The target was the protein component of ribonuclease P from Armatimonadota, with this sequence: MLPRYARLKRNRDFRAVYARRRSFHGGVLMLYVRPRTAAERSQGLTAPRFGFVISKKVSKRANIRNRIKRRLREICRLHVLTKMRTDAAVDVMIVARTSATDANFSRLMADVESLGRQAGLF

The starting binder was a nanobody of 118 residues: QVQLVESGGGLVQPGGSLRLSCVASGFTDNDYSMNWFRQAPGKEREFVAGVLWSSGTTYYADSVKGRFTVSRDDAKNTVYLQMNSLKPEDTGVYYCKRVDLRTFESLWGQGTQVTVSS

Here is the predicted structure of the unmutated complex.
Amino acid sequence: MLPRYARLKRNRDFRAVYARRRSFHGGVLMLYVRPRTAAERSQGLTAPRFGFVISKKVSKRANIRNRIKRRLREICRLHVLTKMRTDAAVDVMIVARTSATDANFSRLMADVESLGRQAGLF
Amino acid sequence: QVQLVESGGGLVQPGGSLRLSCVASGFTDNDYSMNWFRQAPGKEREFVAGVLWSSGTTYYADSVKGRFTVSRDDAKNTVYLQMNSLKPEDTGVYYCKRVDLRTFESLWGQGTQVTVSS
């Protein structure tokens, strides 16, 4: 499970991460990156934070959406946060595409790895 | 101001080789990555390979590991994709993509066609 300090929590923080210019497309996932502002860094807000968005368009069943979210949190904890550049002061949002409904763990992992590389996170 | 121009595409037989080039102009720093993508007809663009410019660190999609090699020439501001052991499944338009590692913004080239067919 991701540490509490590594989670995006507020609705406004999620909205601040969305930008087409900083989006990265995978087969079943999208990734968005927002760099921390100079003001945020000067306040000591430098640790990476992760948010996960699985909409009802992916599945209307909450148990399926929650399973995808748990898998993505585990992948980020074990394979992204541990590999990230130490100077990466960013907010990262991972959004499930509708094709993610039937994606197994391995497919989610492959997409997260590819998107992290493309974005220069590790 | 900033431009990416791909070249080197063409028709090649299965098992053949091809080298793509992507020339970048208008950049003055090294804090970016250069990435190759491809798009087969009727499919979405997919990641192929890339390099972190400052360190030279390269990375590859599983489907091309061992067959494709990314390299760079700093003097020419050029990234290359050496494609060996080509398969019909490698057919598509190949795009170069630059990612600014400070802003995380992306820029795409126009693409070059690669066709693997007998």

We number residues sequentially along each chain, without an antibody scheme. All structures and binding outcomes here were computed, and none was measured.

The site combined a hydrophobic patch with several arginines. Phe104, in the binder's CDR3, lay against the target's Val33, Pro35, Val90, Ala119 and Arg22, while its neighbour Glu105 formed a salt bridge with target Arg21. Along a target helix, the binder's framework residues Phe37 and Phe47 met Gln118, and its CDR2 residue Tyr59 met Arg117. Framework Glu44 paired with target Arg97.

We began with E105D, which weakened the predicted affinity for the target. The binder's Glu105 had rested against target Arg21 and Arg22, pairing its charge with the former. Aspartate keeps that charge on a side chain one carbon shorter, so it may have lacked the reach, although the mutant gave no reliable pose in which to check. The starting sequence remained the working design.

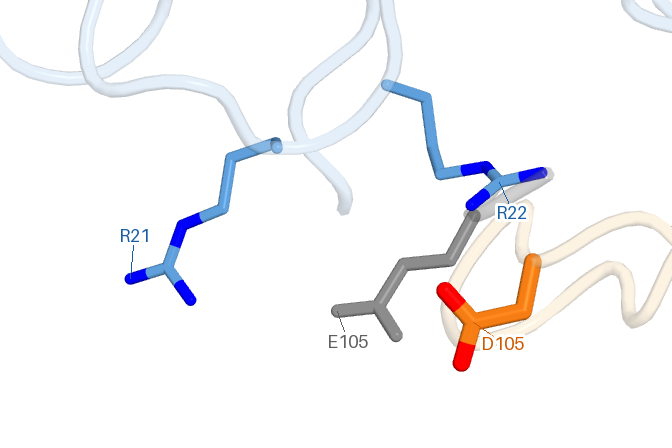
E105D beside target Arg21 and Arg22, with the old side chain in gray, the new one in orange and target residues in blue. Throughout, dashed lines are the polar contacts of just the one model drawn; a bond that most other predictions lack is treated as absent in the text.

The L101I mutant probably bound the target far better, according to the prediction. In CDR3, Leu101 had only grazed target Arg85, Ala119 and Gly120. Ile101 settled against Arg85 and Gly120 and made a backbone hydrogen bond to that arginine. Nearby, binder Val99 gained contact with target Ala119, and binder Phe104 with target Leu121. Isoleucine branches closer to the backbone, which may have seated the loop more snugly in this pose. This became the working design.

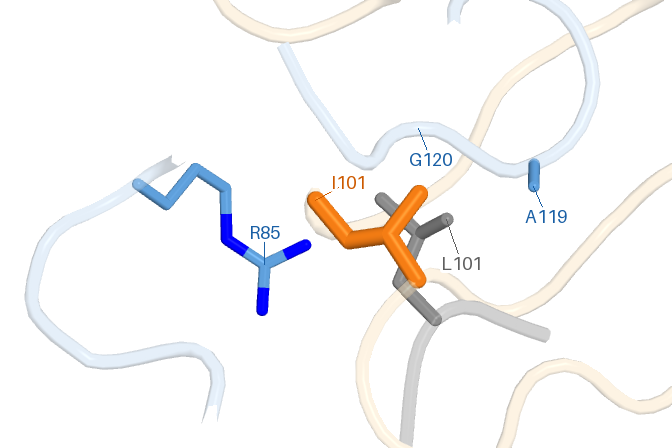
L101I with target Arg85, Ala119 and Gly120.

The mutant with Y59R, T103S and F104Y was expected to bind far less avidly than the working design. Binder Tyr59 had leaned on target Arg117 and Gln118 and hydrogen-bonded to the Arg117 backbone. In CDR3, Thr103 had brushed target Arg22 and Pro35, while Phe104 covered the hydrophobic patch. The mutant could not be placed with confidence, and no single mutation could be blamed.

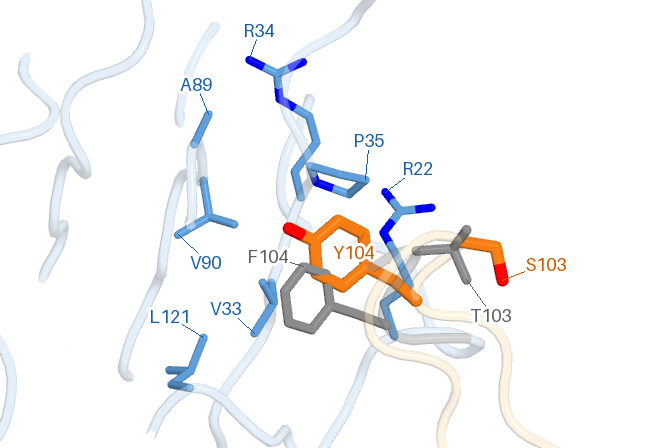
F104Y and T103S laid onto the earlier pose, near target Arg22, Val33, Pro35 and Val90.

When only Y59R and T103S were introduced, the modelled complex was again far weaker than that of the working design, with no dependable pose. Keeping the binder's Phe104 was therefore no rescue. One plausible reading was that binder Arg59 gave up the tyrosine's packing and brought a positive charge up to target Arg117, but the serine remained a suspect too.

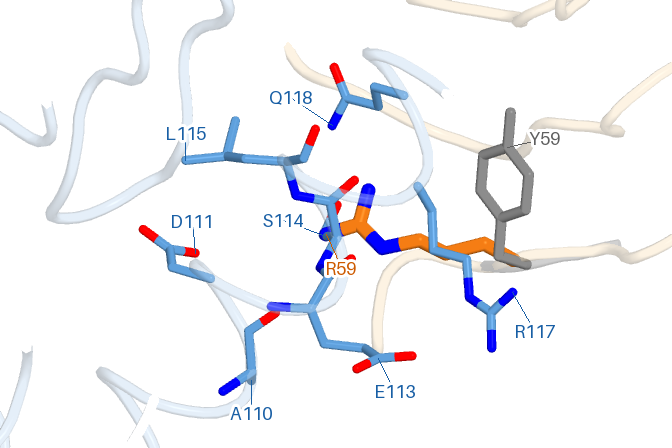
Y59R laid onto the earlier pose, near target Ser114, Arg117 and Gln118.

Consider next L52Y, Y59R and F104Y together. Relative to the working design, predicted affinity was raised. The binder shifted on the target, and in CDR2, Tyr52 lay against target Arg85, whereas Leu52 had only skimmed target Phe122. Binder Arg59 hydrogen-bonded to the Phe122 backbone, despite sitting near the like charge of target Arg117. Binder Tyr104 retained target Val33, Val90 and Leu121, added Gly120, and no longer rested on Arg22, Pro35 or Ala119.

Elsewhere, binder Phe37 gained target Arg117 and Gln118, and binder Phe47 moved from Gln118 to Arg117. The binder's Glu44 lost its salt bridge, and its Ser33 lost a hydrogen bond to the target's Gln118 backbone. Aromatic rings pair well with arginine's flat charged group, so Tyr52 may have supported a pose that suited Arg59. All three mutations were carried forward.

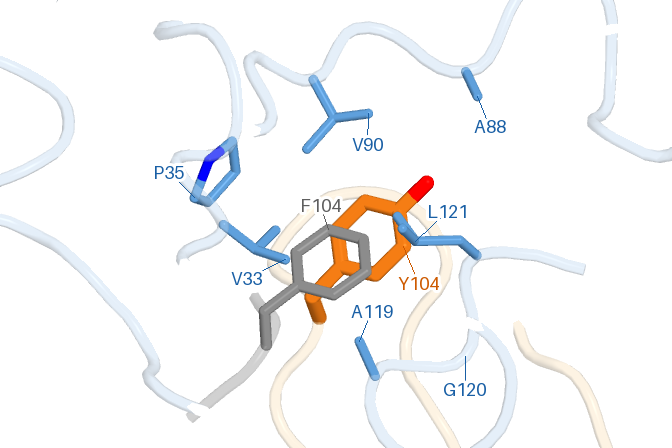
F104Y among target Val33, Val90, Gly120 and Leu121.

T103S alone was set against the new working design, and its computed binding was about the same. Serine, like threonine, made only glancing contact with target Arg22 and Pro35, so the lost methyl group seemed dispensable. That pointed toward Y59R without Tyr52 as the earlier problem, although the background had changed. The binder kept Thr103.

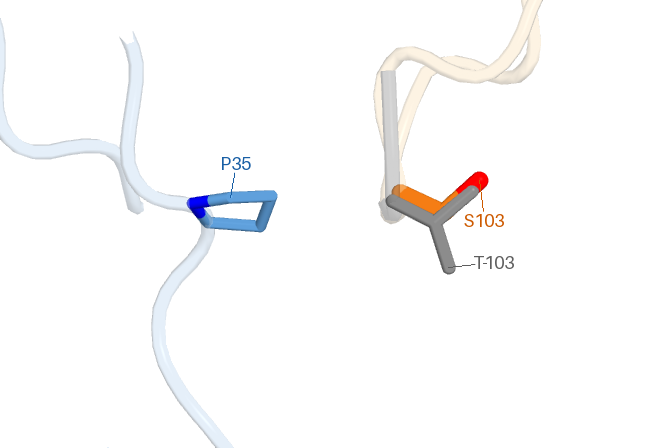
T103S next to target Pro35.

The pairing of T103I and Y104M greatly weakened predicted affinity. The binder's Tyr104 had spread across target Val33, Val90, Gly120 and Leu121, and the mutant had no well-defined pose. Flexible methionine may have been a poor substitute for a flat ring, though the bulkier isoleucine at the edge of the interface could also have contributed.

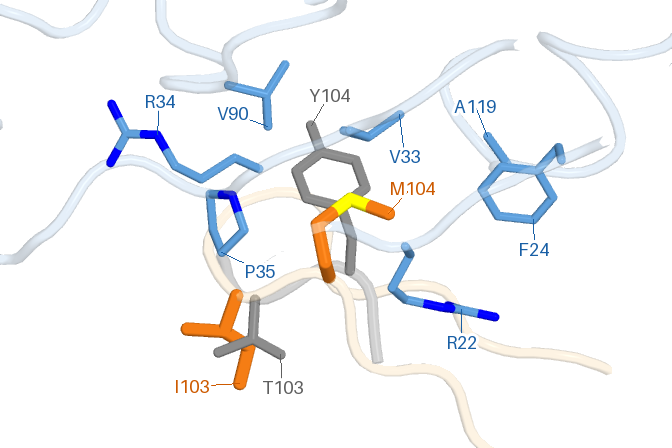
Y104M and T103I with target Arg22, Val33, Pro35 and Val90.

The mutant carrying Y52P, R59N and V99F probably bound far worse, as modelled. These mutations replaced the binder's ring against target Arg85, its hydrogen-bond partner for target Phe122, and its small side chain against target Gly120. Proline might have distorted CDR2, and phenylalanine might have crowded CDR3, but without a trustworthy pose both remained conjecture.

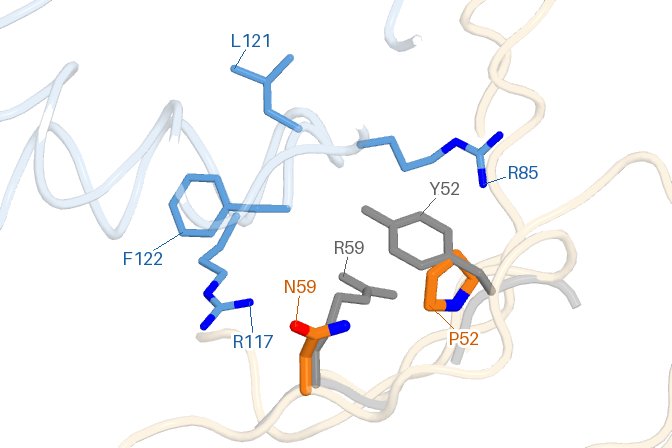
R59N and Y52P laid onto the earlier pose, with target Arg85, Arg117 and Phe122.

The mutant with Y32H and I101L was predicted to bind more avidly than the working design. Neither tyrosine nor histidine at CDR1 position 32 held a steady contact with the target. Binder Ile101 by now only brushed target Arg85, and the restored leucine lightly touched Arg85 and Gly120. The gains appeared at other positions: binder Asp31 formed a salt bridge with target Arg85, and binder Tyr104 made a backbone hydrogen bond to target Arg22.

An indirect adjustment of the loops seemed likely, though neither mutation could be credited alone. Isoleucine's earlier advantage may have belonged to the earlier pose. Both mutations entered the working design.

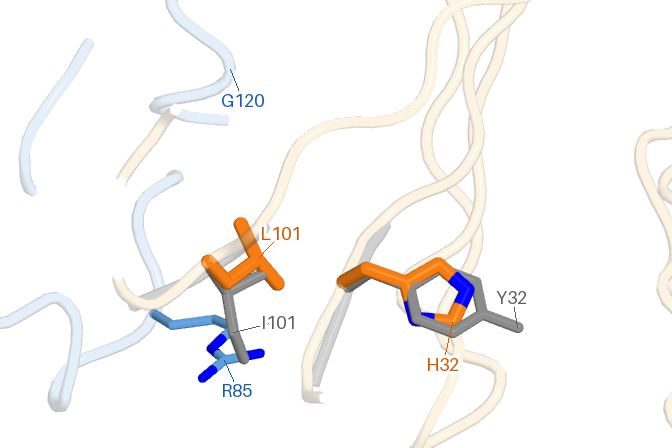
I101L and Y32H with target Arg85 and Gly120.

When Y52M and L101M were introduced, the predicted complex was much weaker. Binder Met52 found no lasting contact where the tyrosine had lain against target Arg85, and binder Arg59 lost its hydrogen bond to target Phe122. At binder position 101, methionine touched the target as lightly as leucine had. The contacts thus implicated position 52, and suggested again that the two CDR2 residues worked together.

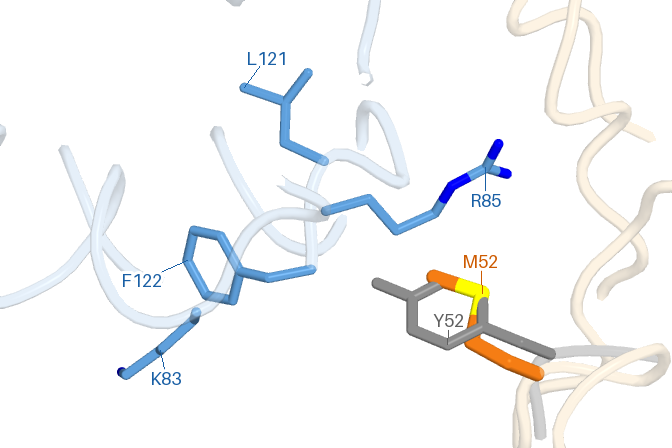
Y52M with target Lys83, Arg85, Leu121 and Phe122.

Now consider R59M. Relative to the working design, computed affinity was sharply lowered. Methionine removed the like charge near target Arg117 and rested on target Phe122, while binder Leu101 gained packing against target Arg85. But the hydrogen bond to the Phe122 backbone was gone. This single mutation suggested that the polar interaction was worth more than relief from the nearby repulsion.

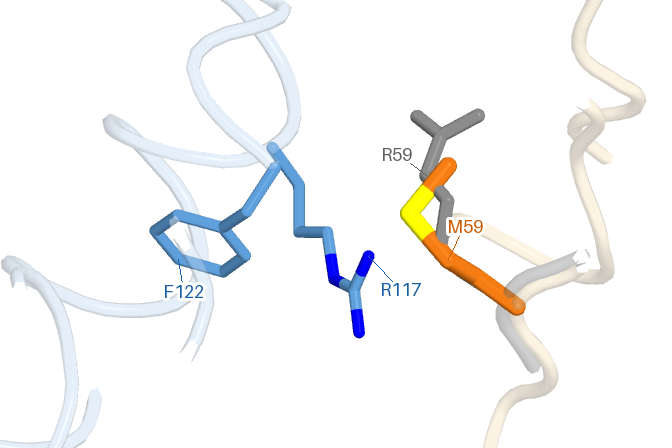
R59M beside target Arg117 and Phe122.

The mutant with Y52H and Y104V was set against the working design, and its predicted binding was far inferior. Binder His52 gave up target Arg85 and merely grazed Phe122. Binder Val104 preserved the backbone hydrogen bond to target Arg22 and the contacts with Val90 and Leu121, but lost Val33 and Gly120. Binder Phe37 also came off target Arg117, and binder Arg102 traded target Arg41 for Asp87. New packing on target Arg85 by binder Asp31 and Leu101 apparently could not make up for two smaller side chains.

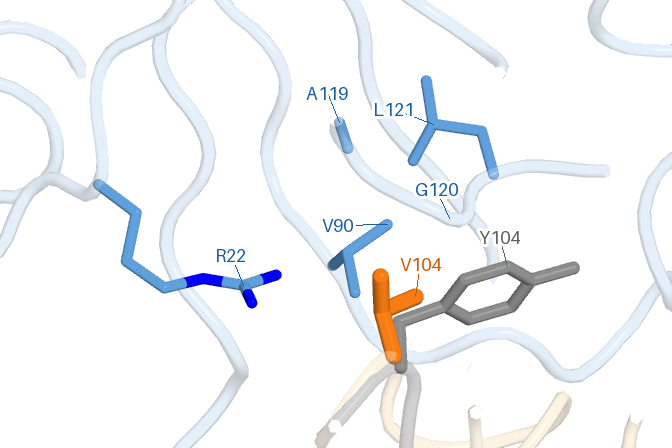
Y104V with the old binder laid onto the new pose, near target Arg22, Val90, Gly120 and Leu121.

Together, Y104R and E105L severely weakened the expected affinity, and no convincing pose emerged. The first put a charge where the binder's ring had covered hydrophobic residues. The second removed the salt bridge that binder Glu105 now made with target Arg22. Both also made the binder more positive, plausibly a liability against this arginine-rich surface.

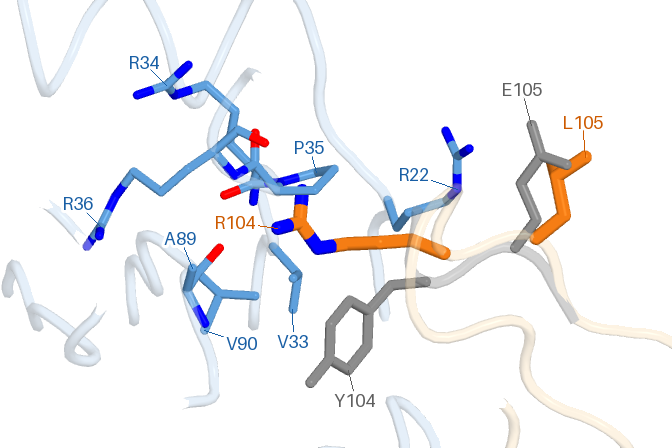
Y104R and E105L laid onto the earlier pose, near target Arg22, Val33, Pro35 and Val90.

The R59I mutant probably bound far worse, going by the prediction. Isoleucine scarcely reached target Arg117 and Phe122, and its side chain could not donate the arginine's hydrogen bond. The pose shifted, and binder Arg102 parted from target Arg41. As with methionine, a hydrophobic residue seemed unable to replace a long polar one here.

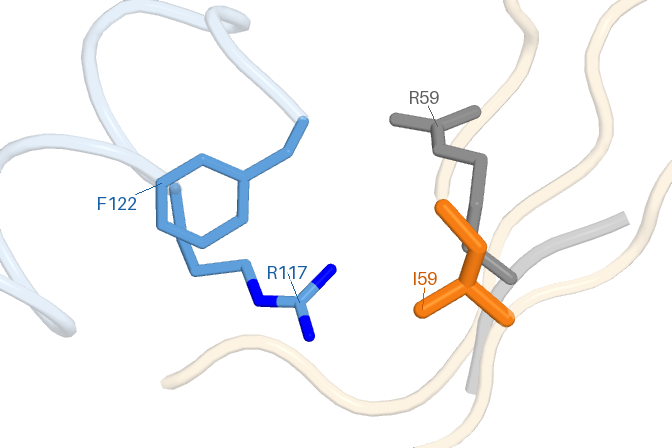
R59I beside target Arg117 and Phe122.

The mutant with R102T and Y104F was expected to bind about as well as the working design. Binder Phe104 reproduced the tyrosine's packing and its backbone hydrogen bond to target Arg22, suggesting that the ring mattered more than the hydroxyl. Binder Thr102 only skimmed target Pro35 and Arg41, giving up both packing and charge repulsion at Arg41, changes that may have offset each other. Binder Leu101 also settled against target Arg85. Neither mutation was kept.

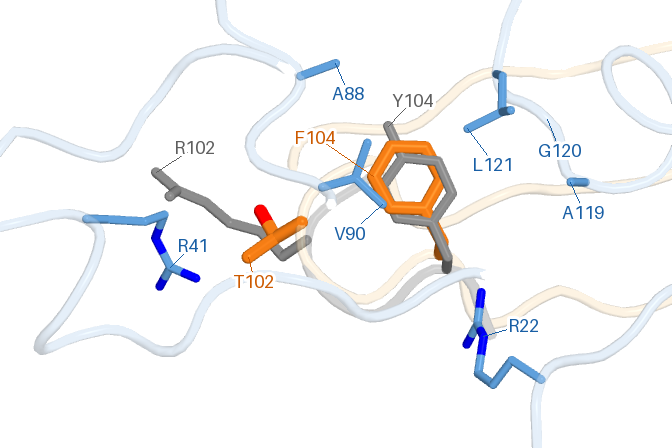
Y104F and R102T with target Arg22, Arg41, Val90 and Leu121.

When Y104D was introduced, the computed complex was far weaker, and the binder could not be positioned reliably. Aspartate is short and costly to remove from water, so it was presumably ill suited to covering target Val33, Val90 and Leu121. Here the loss could be assigned to binder position 104 alone.

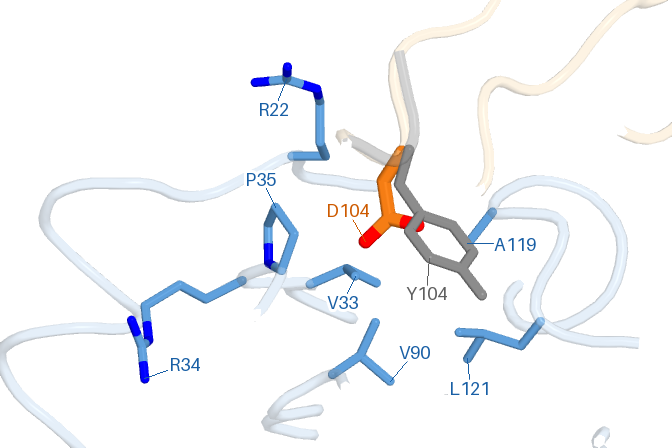
Y104D laid onto the earlier pose, among target Val33, Pro35, Val90 and Leu121.

Consider R59L with E105Q. Relative to the working design, predicted affinity was greatly lowered. The binder took a different pose, with its Leu59 against target Lys83 and its Gln105 just reaching target Thr46 and Ala47. The hydrogen bond to target Phe122 and the salt bridge to target Arg22 were gone, and those interactions may have helped fix the binder's orientation.

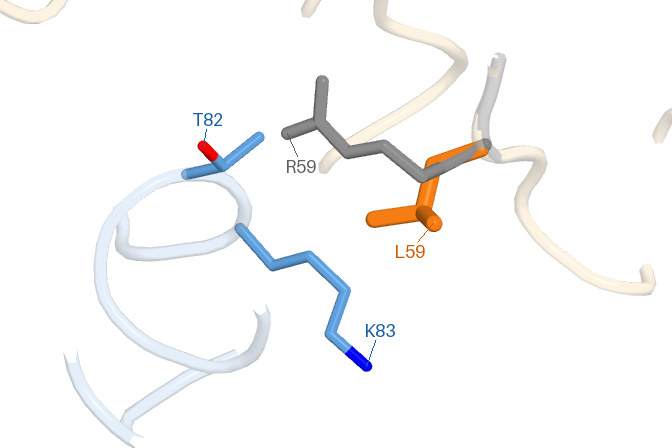
R59L with the old binder laid onto the new pose, near target Thr82 and Lys83.

The mutant combining D31W, R59L and Y104D was compared with the working design, and its modelled binding was far inferior. It had no credible pose. The binder had lost the acid that paired with target Arg85, the donor to target Phe122 and the ring over the hydrophobic patch. Since Y104D had been very damaging alone, this told us little about the tryptophan.

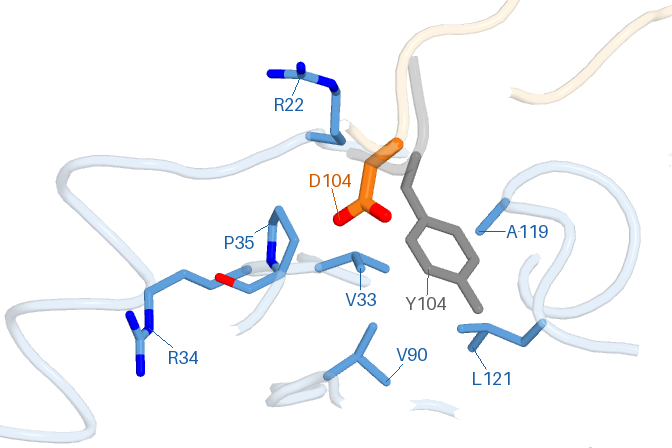
Y104D laid onto the earlier pose, with target Arg22, Val33, Val90 and Leu121.

The combination of Y52S, R59H and Y104R strongly weakened predicted affinity. The binder sat in another orientation, where its Ser52 had no stable partner and its His59 met target Ala38, Arg41 and Ser42. Its Arg104 had left the hydrophobic patch, lying against target Leu45 and hydrogen-bonding to the backbone of target Gly44. These new contacts appeared to be a poor exchange for the old ones, and the working design stood.

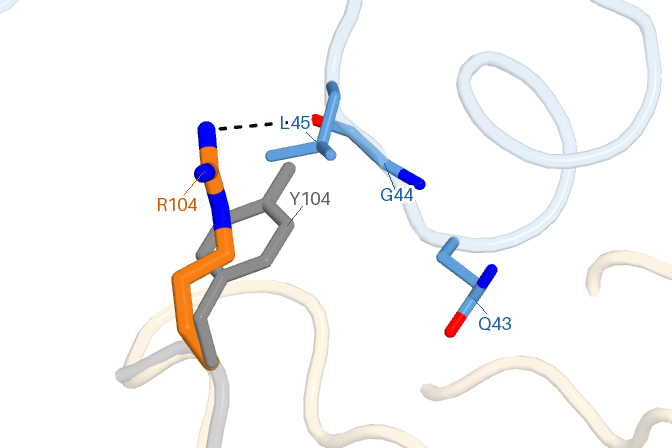
Y104R with the old binder laid onto the new pose, near target Gln43, Gly44 and Leu45.

The best design overall was therefore the one reached with Y32H and I101L: QVQLVESGGGLVQPGGSLRLSCVASGFTDNDHSMNWFRQAPGKEREFVAGVYWSSGTTRYADSVKGRFTVSRDDAKNTVYLQMNSLKPEDTGVYYCKRVDLRTYESLWGQGTQVTVSS

It differed from the start by Y32H, L52Y, Y59R and F104Y, with position 101 back at leucine. It was predicted to bind far better than the starting nanobody, and its interface was modelled with confidence.

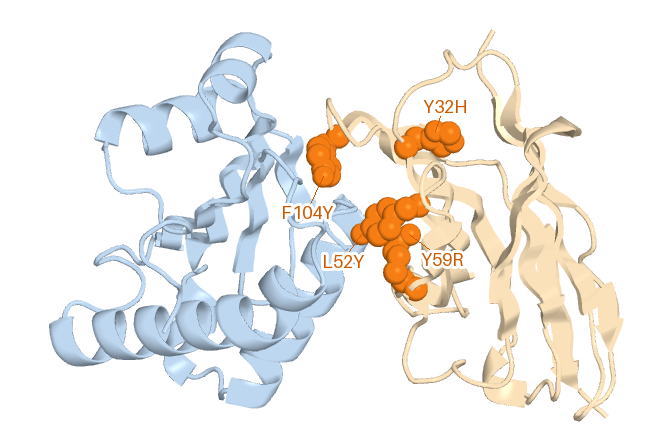
The whole final complex, with the target in pale blue, the binder in pale orange and the side chains that differ from the start as orange spheres.

So what did this target want from a binder? The predictions favored an aromatic ring at binder position 104, tyrosine or apparently phenylalanine, over target Val33, Val90, Gly120 and Leu121. In CDR2 they favored Tyr52 and Arg59 together, the ring against target Arg85 and the long donor reaching the backbone of target Phe122. The preferred pose also paired binder acids with target arginines, Asp31 with Arg85 and Glu105 with Arg22. In support, binder Phe37 and Phe47 lay against target Arg117, binder Lys97 hydrogen-bonded to the backbone of target Gln118, and binder Val99 met target Gly120.

Smaller polar residues appeared tolerable at binder positions 102 and 103, while the preference at 101 seemed to depend on the pose. The predictions argued against charged or non-aromatic residues at 104, against hydrophobic replacements for Arg59, and against shortening Glu105. Mutants that neutralized that glutamate or replaced Tyr52 also fared badly, though always in company with other mutations.